# Fitting a minibinder to a helix-turn-helix regulator

A binder at this site has to cover two kinds of chemistry at once. The target's helices present leucine, valine and alanine side chains, which shed water readily, alongside charged groups that are costly to bury without a partner. The target is a helix-turn-helix transcriptional regulator from Gemmatimonadota, possibly a single domain of it, and the binder is a 67-residue helical miniprotein.

Target sequence: MSSDTRSATIKHLRETAQARVENTSLRSVAREIGMSPTGLKKFLQGTAPYSPTLRRLRTWFVQYAAMQGGAVRREEASAALSVLVHDLSPDPRREAATCLLDCVERGYEQSGKTQPAWMSELRAQFGGASQVSQA

Starting binder: SREERVRAFFKNGNDLLAFLYLLIAGLRDFSERRGFGSDEFTRRVDELFDNFFDIVLKRSESRSSSS

Co-folded model of the target and the binder:
């Protein structure tokens, strides 16, 4: 379950980076992300990125989306939350993610906005619901 | 205030910025409450907040200025 979710998230990063490279250049996008052009090319070809490179890709993905503006997509929210809590150990990470999402929901309510329908999916992704089966 | 900024983001159709602002503000609050060893973690969160949102906000304001 969580392995499939991570793979799907990487797929969105790759698709977005590919489209950006097609509209500009490999070298330009590599500079934006902070990786070598060769490293970006390998990523676009399907290579799984190392953890520090994945953090840069996620950060870039979120920054690029924020510059476009508009609605919040679950993939962007997931990438942002991952970047923010990744360095924490698993238990504090889960706790931080829950607290952050609680803050987000309060912010939507205080602004009179309906929160995204996929918020429960994001909570499950980071809240550890998938870890209940360990005995 | 935080609430005023979030409302402004929503009003301007910048829902993703509102979401990201709330996440980072919440993480800052969480880091402060937990005191996670955490001067480096807090500085990292502050750097992300300052560098990311100041740059993005300036660009968004520039582009979204109506005629």
């Amino acid at each position: 379950m969580s392995s499939d979710t991570r793979s799907a998230t990487i797929k969105h990063l790759r698709e977005t980076a590919q489209a950006r490279v097609e509209n500009t250049s490999l070298r330009s996008v590599a500079r934006e992300i902070g990786m070598s052009p060769t490293g970006l090319k390998k990523f676009l070809q399907g290579t799984a990125p190392y953890s520090p490179t994945l953090r840069r890709l996620r950060t870039w993905f979120v920054q690029y989306a924020a510059m476009q503006g508009g609605a919040v997509r679950r993939e962007e929210a997931s990438a942002a939350l991952s970047v923010l809590v990744h360095d924490l150990s698993p238990d504090p990470r889960r706790e931080a993610a829950t607290c952050l999402l609680d803050c987000v929901e309060r912010g939507y309510e205080q602004s009179g906005k309906t929160q995204p329908a996929w918020m429960s999916e994001l909570r499950a992704q980071f809240g550890g619901a998938s870890q209940v089966s360990q005995a | 205030s935080r609430e005023e900024r979030v409302r402004a983001f929503f009003k301007n159709g910048n829902d993703l910025l509102a979401f990201l602002y709330l996440l980072i503000a919440g993480l800052r609050d969480f880091s402060e409450r937990r005191g996670f060893g955490s001067d480096e973690f807090t500085r990292r969160v502050d750097e992300l907040f300052d560098n990311f949102f100041d740059i993005v906000l300036k660009r968004s304001e520039s582009r979204s200025s109506s005629s």

All structures and outcomes here are computed, with predicted complexes judged at their interface, and none is measured. Each mutant is built on the best design so far, called the reference, and compared with it. Edits always refer to the binder.

## The middle of helix 2

Problem 1. Is Ile24Pro+Leu48His, in helices 2 and 3 respectively, an upgrade?

Solution. No, it is predicted to be a large downgrade, and the starting design remains the reference. Ile24 rests against the target's Leu84, which Leu48 also grazes, whereas the mutant cannot be placed reliably on the target. Proline lacks the backbone NH that a helix needs, and histidine brings polarity to a greasy spot. Either could be responsible.

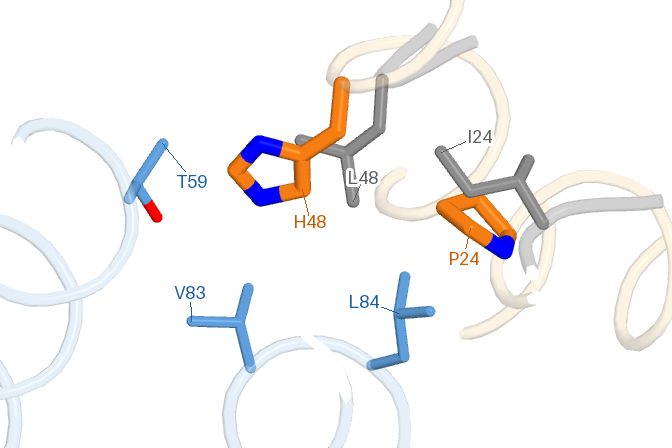
Ile24Pro+Leu48His, overlaid on the reference pose near target Thr59, Val83 and Leu84, with old side chains gray, new ones orange and target residues blue. Only one of the repeated predictions is pictured each time, with dashes for its possible hydrogen bonds; the text follows the consensus of the predictions, so the two can differ.

Problem 2. How would you characterise the impact of Leu22Asn, in helix 2, on the bound state?

Solution. The modelled bound state is strongly destabilised, so the edit is dropped. Leu22 lies against the target's Val104 and Gly107, and with asparagine no dependable complex emerges. Glycine leaves a flat patch that leucine can cover, while an amide would probably lose its water there without finding a hydrogen-bond partner.

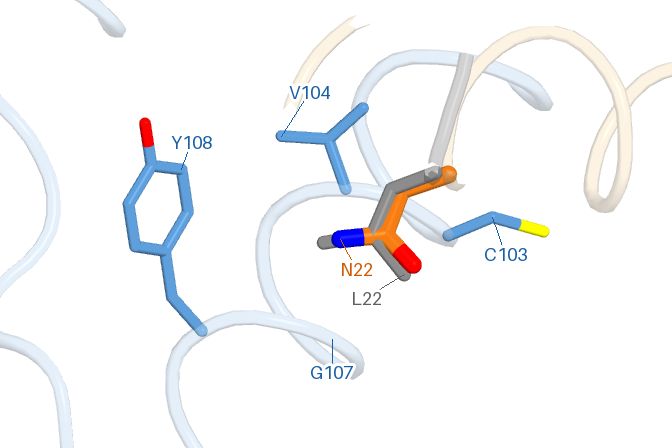
Leu22Asn beside target Cys103, Val104, Gly107 and Tyr108.

Problem 3. Could Leu22His give the binder a tighter hold on the target?

Solution. No, the predicted hold is far looser, and Leu22 stays. Again the model finds no convincing arrangement to replace the contact with target Val104 and Gly107. Histidine is larger than asparagine but also polar, so together the results suggest that this patch needs a nonpolar cover.

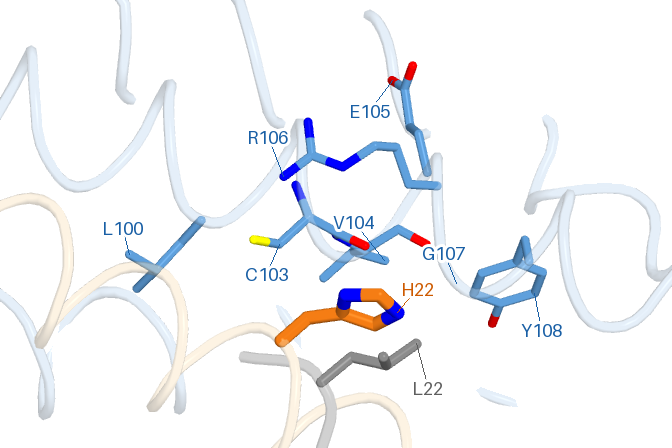
Leu22His, overlaid on the reference pose near target Cys103, Val104, Gly107 and Tyr108.

## The face of helix 3

Problem 4. Is Leu17Ala+Asn51His, in helices 2 and 3 respectively, worse at binding than the reference?

Solution. No, it is predicted to be better, and it becomes the reference. Asn51 has no lasting partner, but His51 hydrogen-bonds to the backbone of target Glu76 and Ala80 and lies against Ala79, Ala80 and Val83. Its ring suits a surface where small side chains leave the backbone accessible. Position 17 merely trades a faint contact with target Ala66 for one with Val62.

The binder also shifts, bringing Phe9 onto target Gln63 and Arg43 into a salt bridge with Asp87, while Leu16 leaves Ala65 and Ala66. His51 offers the more visible explanation, but the smaller Ala17 may permit the shift, so neither earns sole credit.

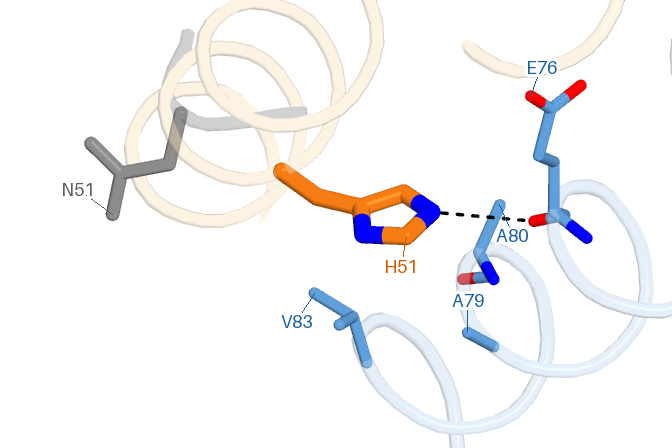
Asn51His beside target Glu76, Ala79, Ala80 and Val83, with the old binder overlaid on the new pose.

Problem 5. Describe how Leu48Ile, in helix 3, binds the target compared with the reference.

Solution. It is expected to bind much as the reference does and is not adopted. Leu48 now sits on target Ala80 and Leu84. Isoleucine keeps both and adds Val83, while the binder's Arg63 loses its hydrogen bond to target Gln68. The patch seems to accept either shape of a medium-sized aliphatic side chain.

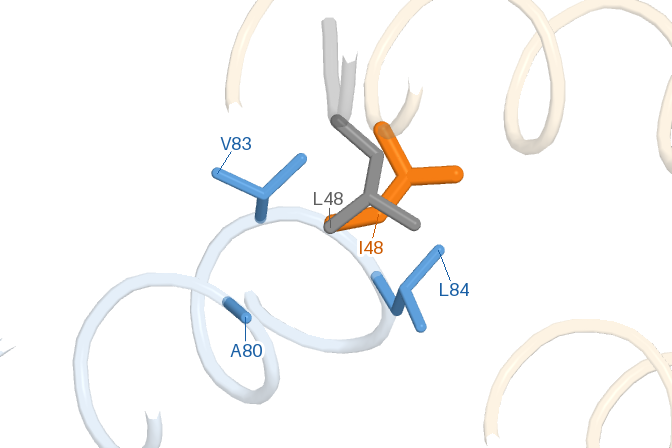
Leu48Ile beside target Ala80, Val83 and Leu84.

Problem 6. Assume Asp46Asn were introduced in helix 3. Is binding predicted to drop?

Solution. No, it is predicted to stay level, and the reference stands. Asp46 forms a salt bridge with target Arg58, whereas neutral asparagine finds no regular partner. Water competes well for exposed charges, so the bridge may be worth little. Gains elsewhere, including a hydrogen bond from the binder's Arg59 to the backbone of target Gly70, could also offset it.

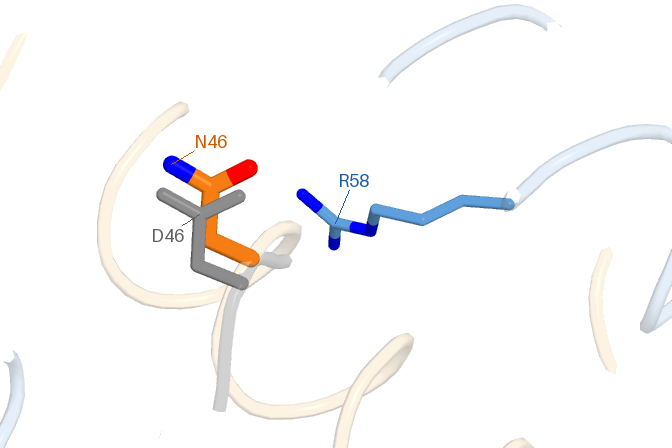
Asp46Asn beside target Arg58.

## Side chains along the two long helices

Problem 7. Is Phe30Val+Leu48Ala, in helices 2 and 3 respectively, an upgrade?

Solution. No, it is a predicted downgrade and is discarded. Phe30 spans target Pro92, Glu95, Ala96 and Cys99, while valine reaches only Ala96 and Leu100. Ala48 retains target Leu84 but lets go of Ala80, and nearby His51 loses its hydrogen bonds to the target backbone. Both edits remove nonpolar bulk, and this mutant cannot apportion the cost.

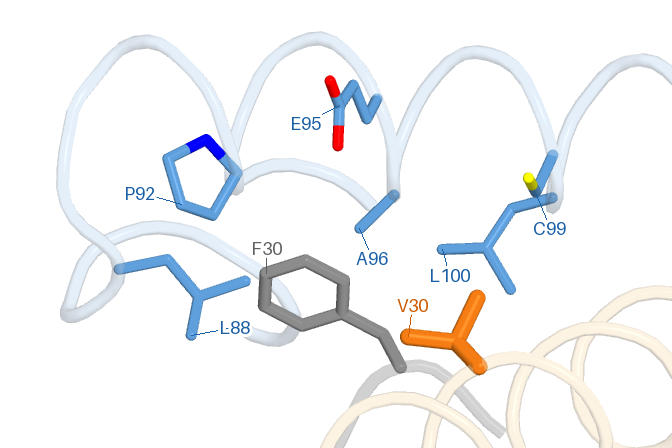
Phe30Val beside target Pro92, Glu95, Ala96, Cys99 and Leu100.

Problem 8. How would you characterise the impact of Phe19Arg, in helix 2, on the bound state?

Solution. The computed bound state is severely destabilised, so Phe19 stays. Its ring nestles among target Val72, Ala77, Val104 and Trp118, and the arginine mutant yields no trustworthy placement. The likely cause is the price of burying a positive charge in a hydrophobic pocket while giving up the ring that fills it.

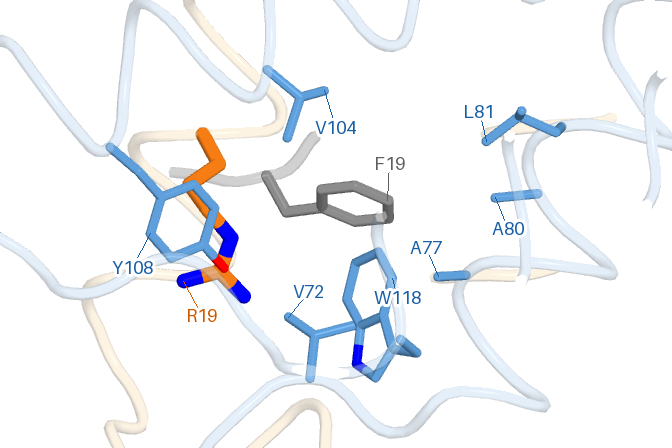
Phe19Arg, overlaid on the reference pose near target Val72, Ala77, Val104 and Trp118.

Problem 9. Could Arg33Ile+Phe49Leu, in helices 2 and 3 respectively, give the binder a tighter hold?

Solution. No, the predicted hold stays similar, and neither edit is kept. Arg33 only brushes target Cys99, and isoleucine makes no lasting contact. Leu49 settles against target Arg58, which Phe49 hardly reaches. The binder shifts, so that Arg2 and Arg5 gain salt bridges with target Glu22 and Glu15 respectively, while Phe9 and Phe10 leave Gln63 and Tyr108. Gains and losses apparently balance.

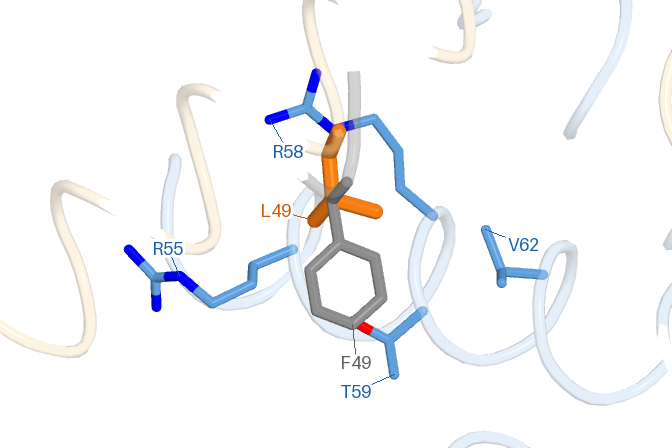
Phe49Leu beside target Arg55, Arg58, Thr59 and Val62.

## The rim of the interface

Problem 10. Is Asp15Glu+Arg44Tyr, at the start of helix 2 and in helix 3, worse at binding than the reference?

Solution. Yes, it is predicted to be far worse and is set aside. Asp15 touches target Ala71 and pairs with Lys113. Arg44 bridges to target Asp87, hydrogen-bonds to the Leu84 backbone and leans on Leu88. Neither replacement holds any steady contact, and the binder moves, also breaking the bridge between Arg43 and target Asp87. Tyrosine cannot supply arginine's charge, but this pair alone does not show which edit matters.

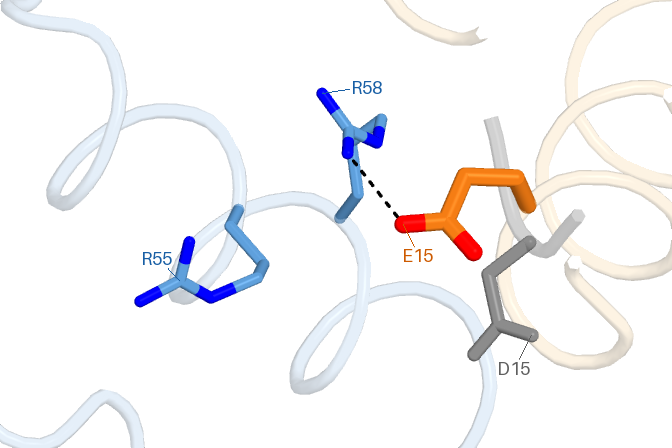
Asp15Glu with target Arg55 and Arg58 drawn, and the old binder overlaid on the new pose.

Problem 11. Describe how Phe10Met+Phe30Val, in helices 1 and 2 respectively, binds compared with the reference.

Solution. It binds about as well in the prediction, leaving the reference unchanged. Methionine, flexible and nonpolar, preserves Phe10's contacts with target Tyr108, Ser111 and Lys113, and adds a backbone hydrogen bond to Lys113. Val30 gives up target Pro92 and Glu95 but covers Ala96, Cys99 and Leu100. Since valine is tolerated here, Leu48Ala becomes the likelier culprit in Problem 7.

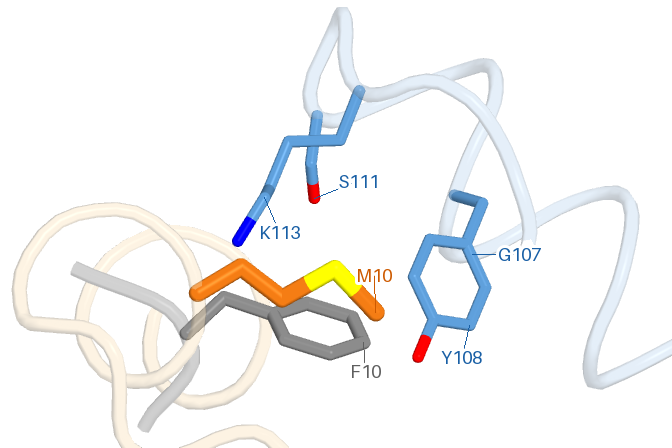
Phe10Met beside target Gly107, Tyr108, Ser111 and Lys113.

Problem 12. Assume Arg33Lys+Arg44Lys were introduced in helices 2 and 3. Is binding predicted to drop?

Solution. No, it is predicted to hold level, and the edits are not carried forward. Position 33 exchanges a glancing contact with target Cys99 for one with Glu95. Lys44 no longer touches target Leu88, but keeps the Asp87 salt bridge and the hydrogen bond to the Leu84 backbone. A long, positive hydrogen-bond donor appears to be enough.

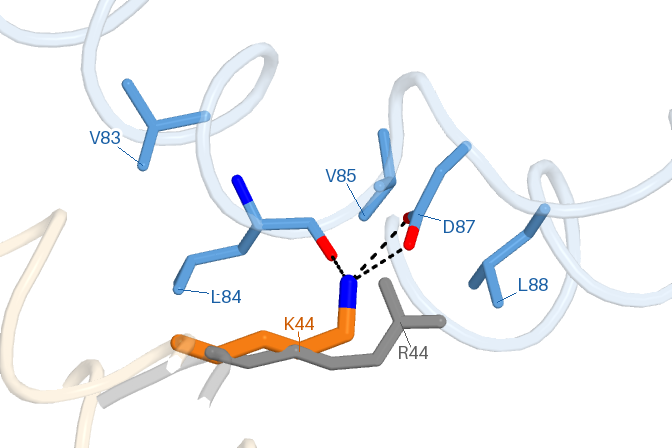
Arg44Lys beside target Leu84, Asp87 and Leu88.

Problem 13. Is Phe49Glu, in helix 3, an upgrade?

Solution. No, it is a large predicted downgrade, so Phe49 remains. Both side chains only skim target Arg58, and glutamate forms no salt bridge with it. The binder shifts, and its Arg7, Phe9 and Phe10 lose contacts with target Ser111 and Gln63, although helix 2 gains some packing. The local contacts do not explain so large an effect. Leucine is tolerated in Problem 9, so a nonpolar residue here may support the binder's own fold or orientation.

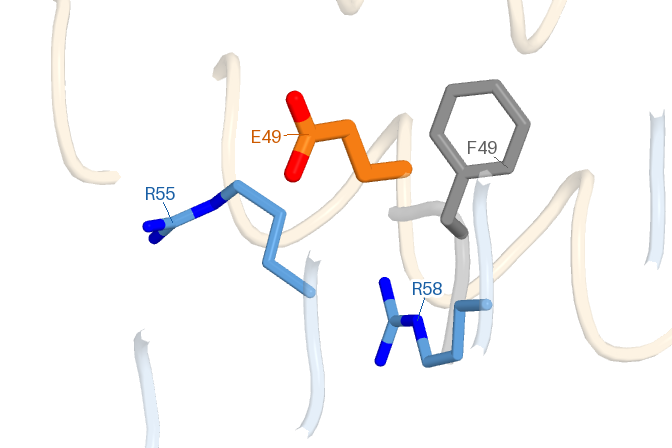
Phe49Glu beside target Arg55 and Arg58, with the old binder overlaid on the new pose.

## Around the helix ends

Problem 14. How would you characterise the impact of Val56Ala, late in helix 3, on the bound state?

Solution. The modelled bound state is stabilised, and this mutant becomes the reference. Val56 touches target Phe61 and Ala66, while alanine touches Phe61 and Val62. The binder's Leu57 now reaches Phe61 too, and Asn14 and Leu16 meet Ala66, although Leu23 leaves Leu84. Alanine favours helices more than valine does, and its small size plausibly lets the neighbours fit more closely.

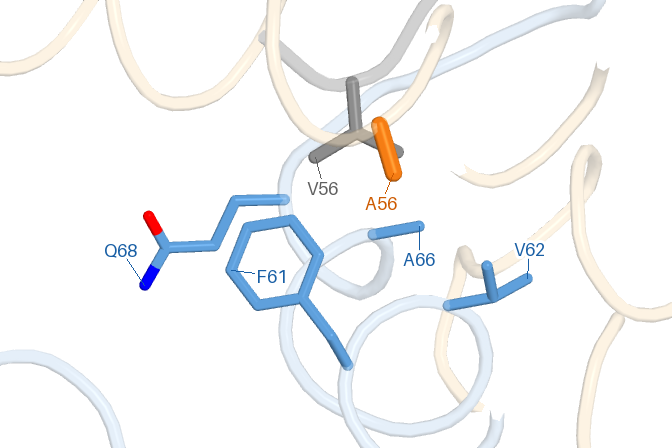
Val56Ala beside target Phe61, Val62 and Ala66.

Problem 15. Could Asp15Glu alone give the binder a tighter hold?

Solution. No, the expected hold is similar, and Asp15 is retained. Aspartate lies against target Gly70 and Ala71 and pairs with Lys113. The longer glutamate gives up that bridge, hydrogen-bonds to Tyr108 and touches Ala71 and Val72, apparently an even trade. This points to Arg44Tyr, or the combination, as the trouble in Problem 10, though the reference has since changed.

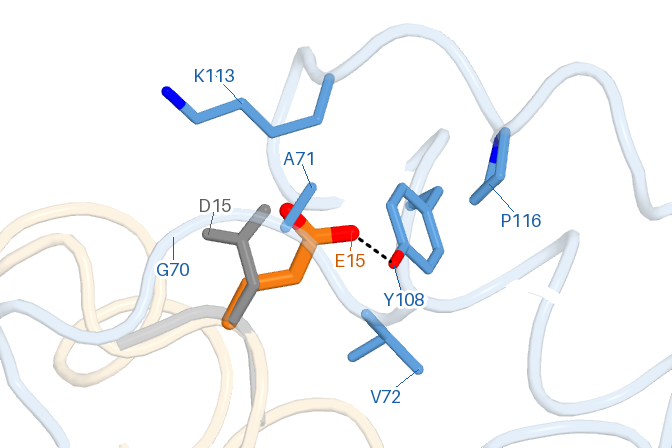
Asp15Glu beside target Gly70, Ala71, Val72, Tyr108 and Lys113.

Problem 16. Is Arg44Lys alone worse at binding than the reference?

Solution. No, the two are predicted to be comparable, and Arg44 stays. Lysine again keeps the bridge to target Asp87 and the hydrogen bond to the Leu84 backbone while losing Leu88. Some distant packing on target Ala66 and Phe61 also lapses. The polar contacts seem to be what matters at this position.

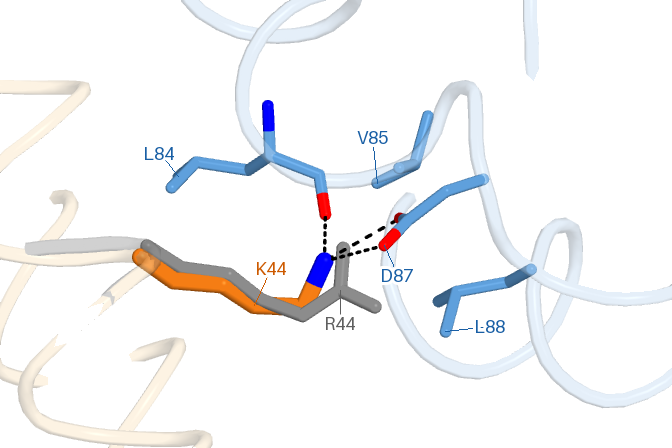
Arg44Lys beside target Leu84, Val85, Asp87 and Leu88.

Problem 17. Describe how Val6Ala+Phe30Val, in helices 1 and 2 respectively, binds compared with the reference.

Solution. Its predicted binding matches the reference, which stands. Val6 scarcely reaches target Ser111, so alanine has little to lose. Val30 again trades target Pro92 and Glu95 for Leu100 while keeping Ala96 and Cys99, and the binder's Leu23 and Leu27 meet Leu84. This patch seems not to require an aromatic ring.

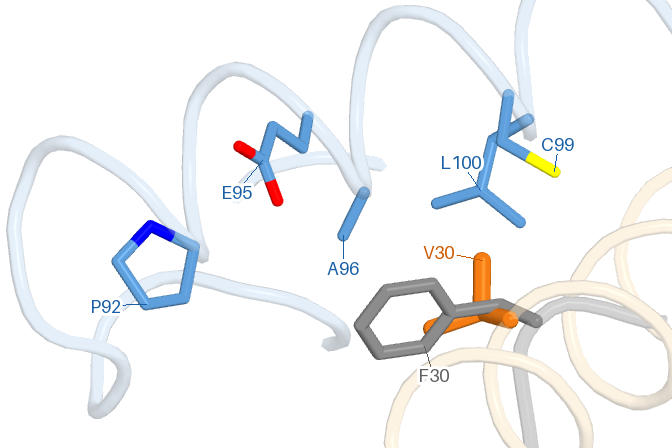
Phe30Val beside target Pro92, Glu95, Ala96, Cys99 and Leu100.

## What the target wants

The best design carries Leu17Ala+Asn51His+Val56Ala. It is predicted to bind far better than the starting design, and its interface is modelled with confidence.

Final binder: SREERVRAFFKNGNDLAAFLYLLIAGLRDFSERRGFGSDEFTRRVDELFDHFFDIALKRSESRSSSS

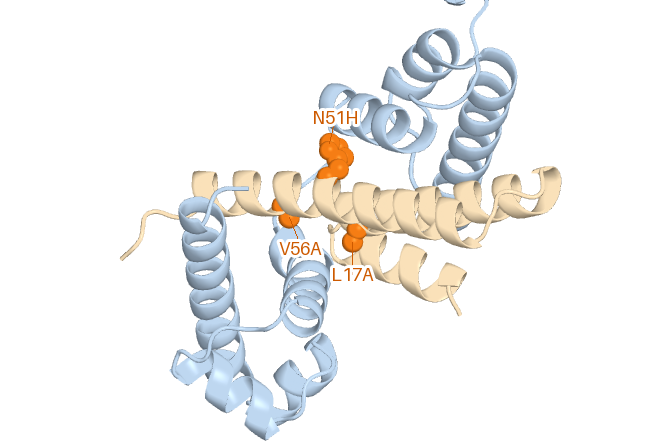
The final complex, with the target pale blue, the binder pale orange and the side chains that differ from the start as orange spheres.

The predictions favour a hydrophobic centre on helix 2, with Phe19 in the pocket formed by target Val72, Ala77, Val104 and Trp118, and Leu22 over Val104 and Gly107. On helix 3, they favour leucine or isoleucine at 48 against target Ala80 and Leu84, and a small residue at 56 beside Phe61 and Val62. They also favour histidine at 51, bonding to the target backbone, in combination with alanine at 17. The binder's Phe53 packs broadly around target Phe61, but no edit tests it.

At the rim, the models prefer arginine or lysine at 44, facing target Asp87, and a nonpolar residue at 49. Position 15 accepts either acid, 10 and 30 tolerate other hydrophobic side chains, and 6, 33 and 46 appear forgiving.

The clearest things to avoid are a positive charge at 19, polar groups at 22 and an acid at 49. Proline at 24, histidine or alanine at 48 and tyrosine at 44 are also suspect, though each is seen only alongside another edit.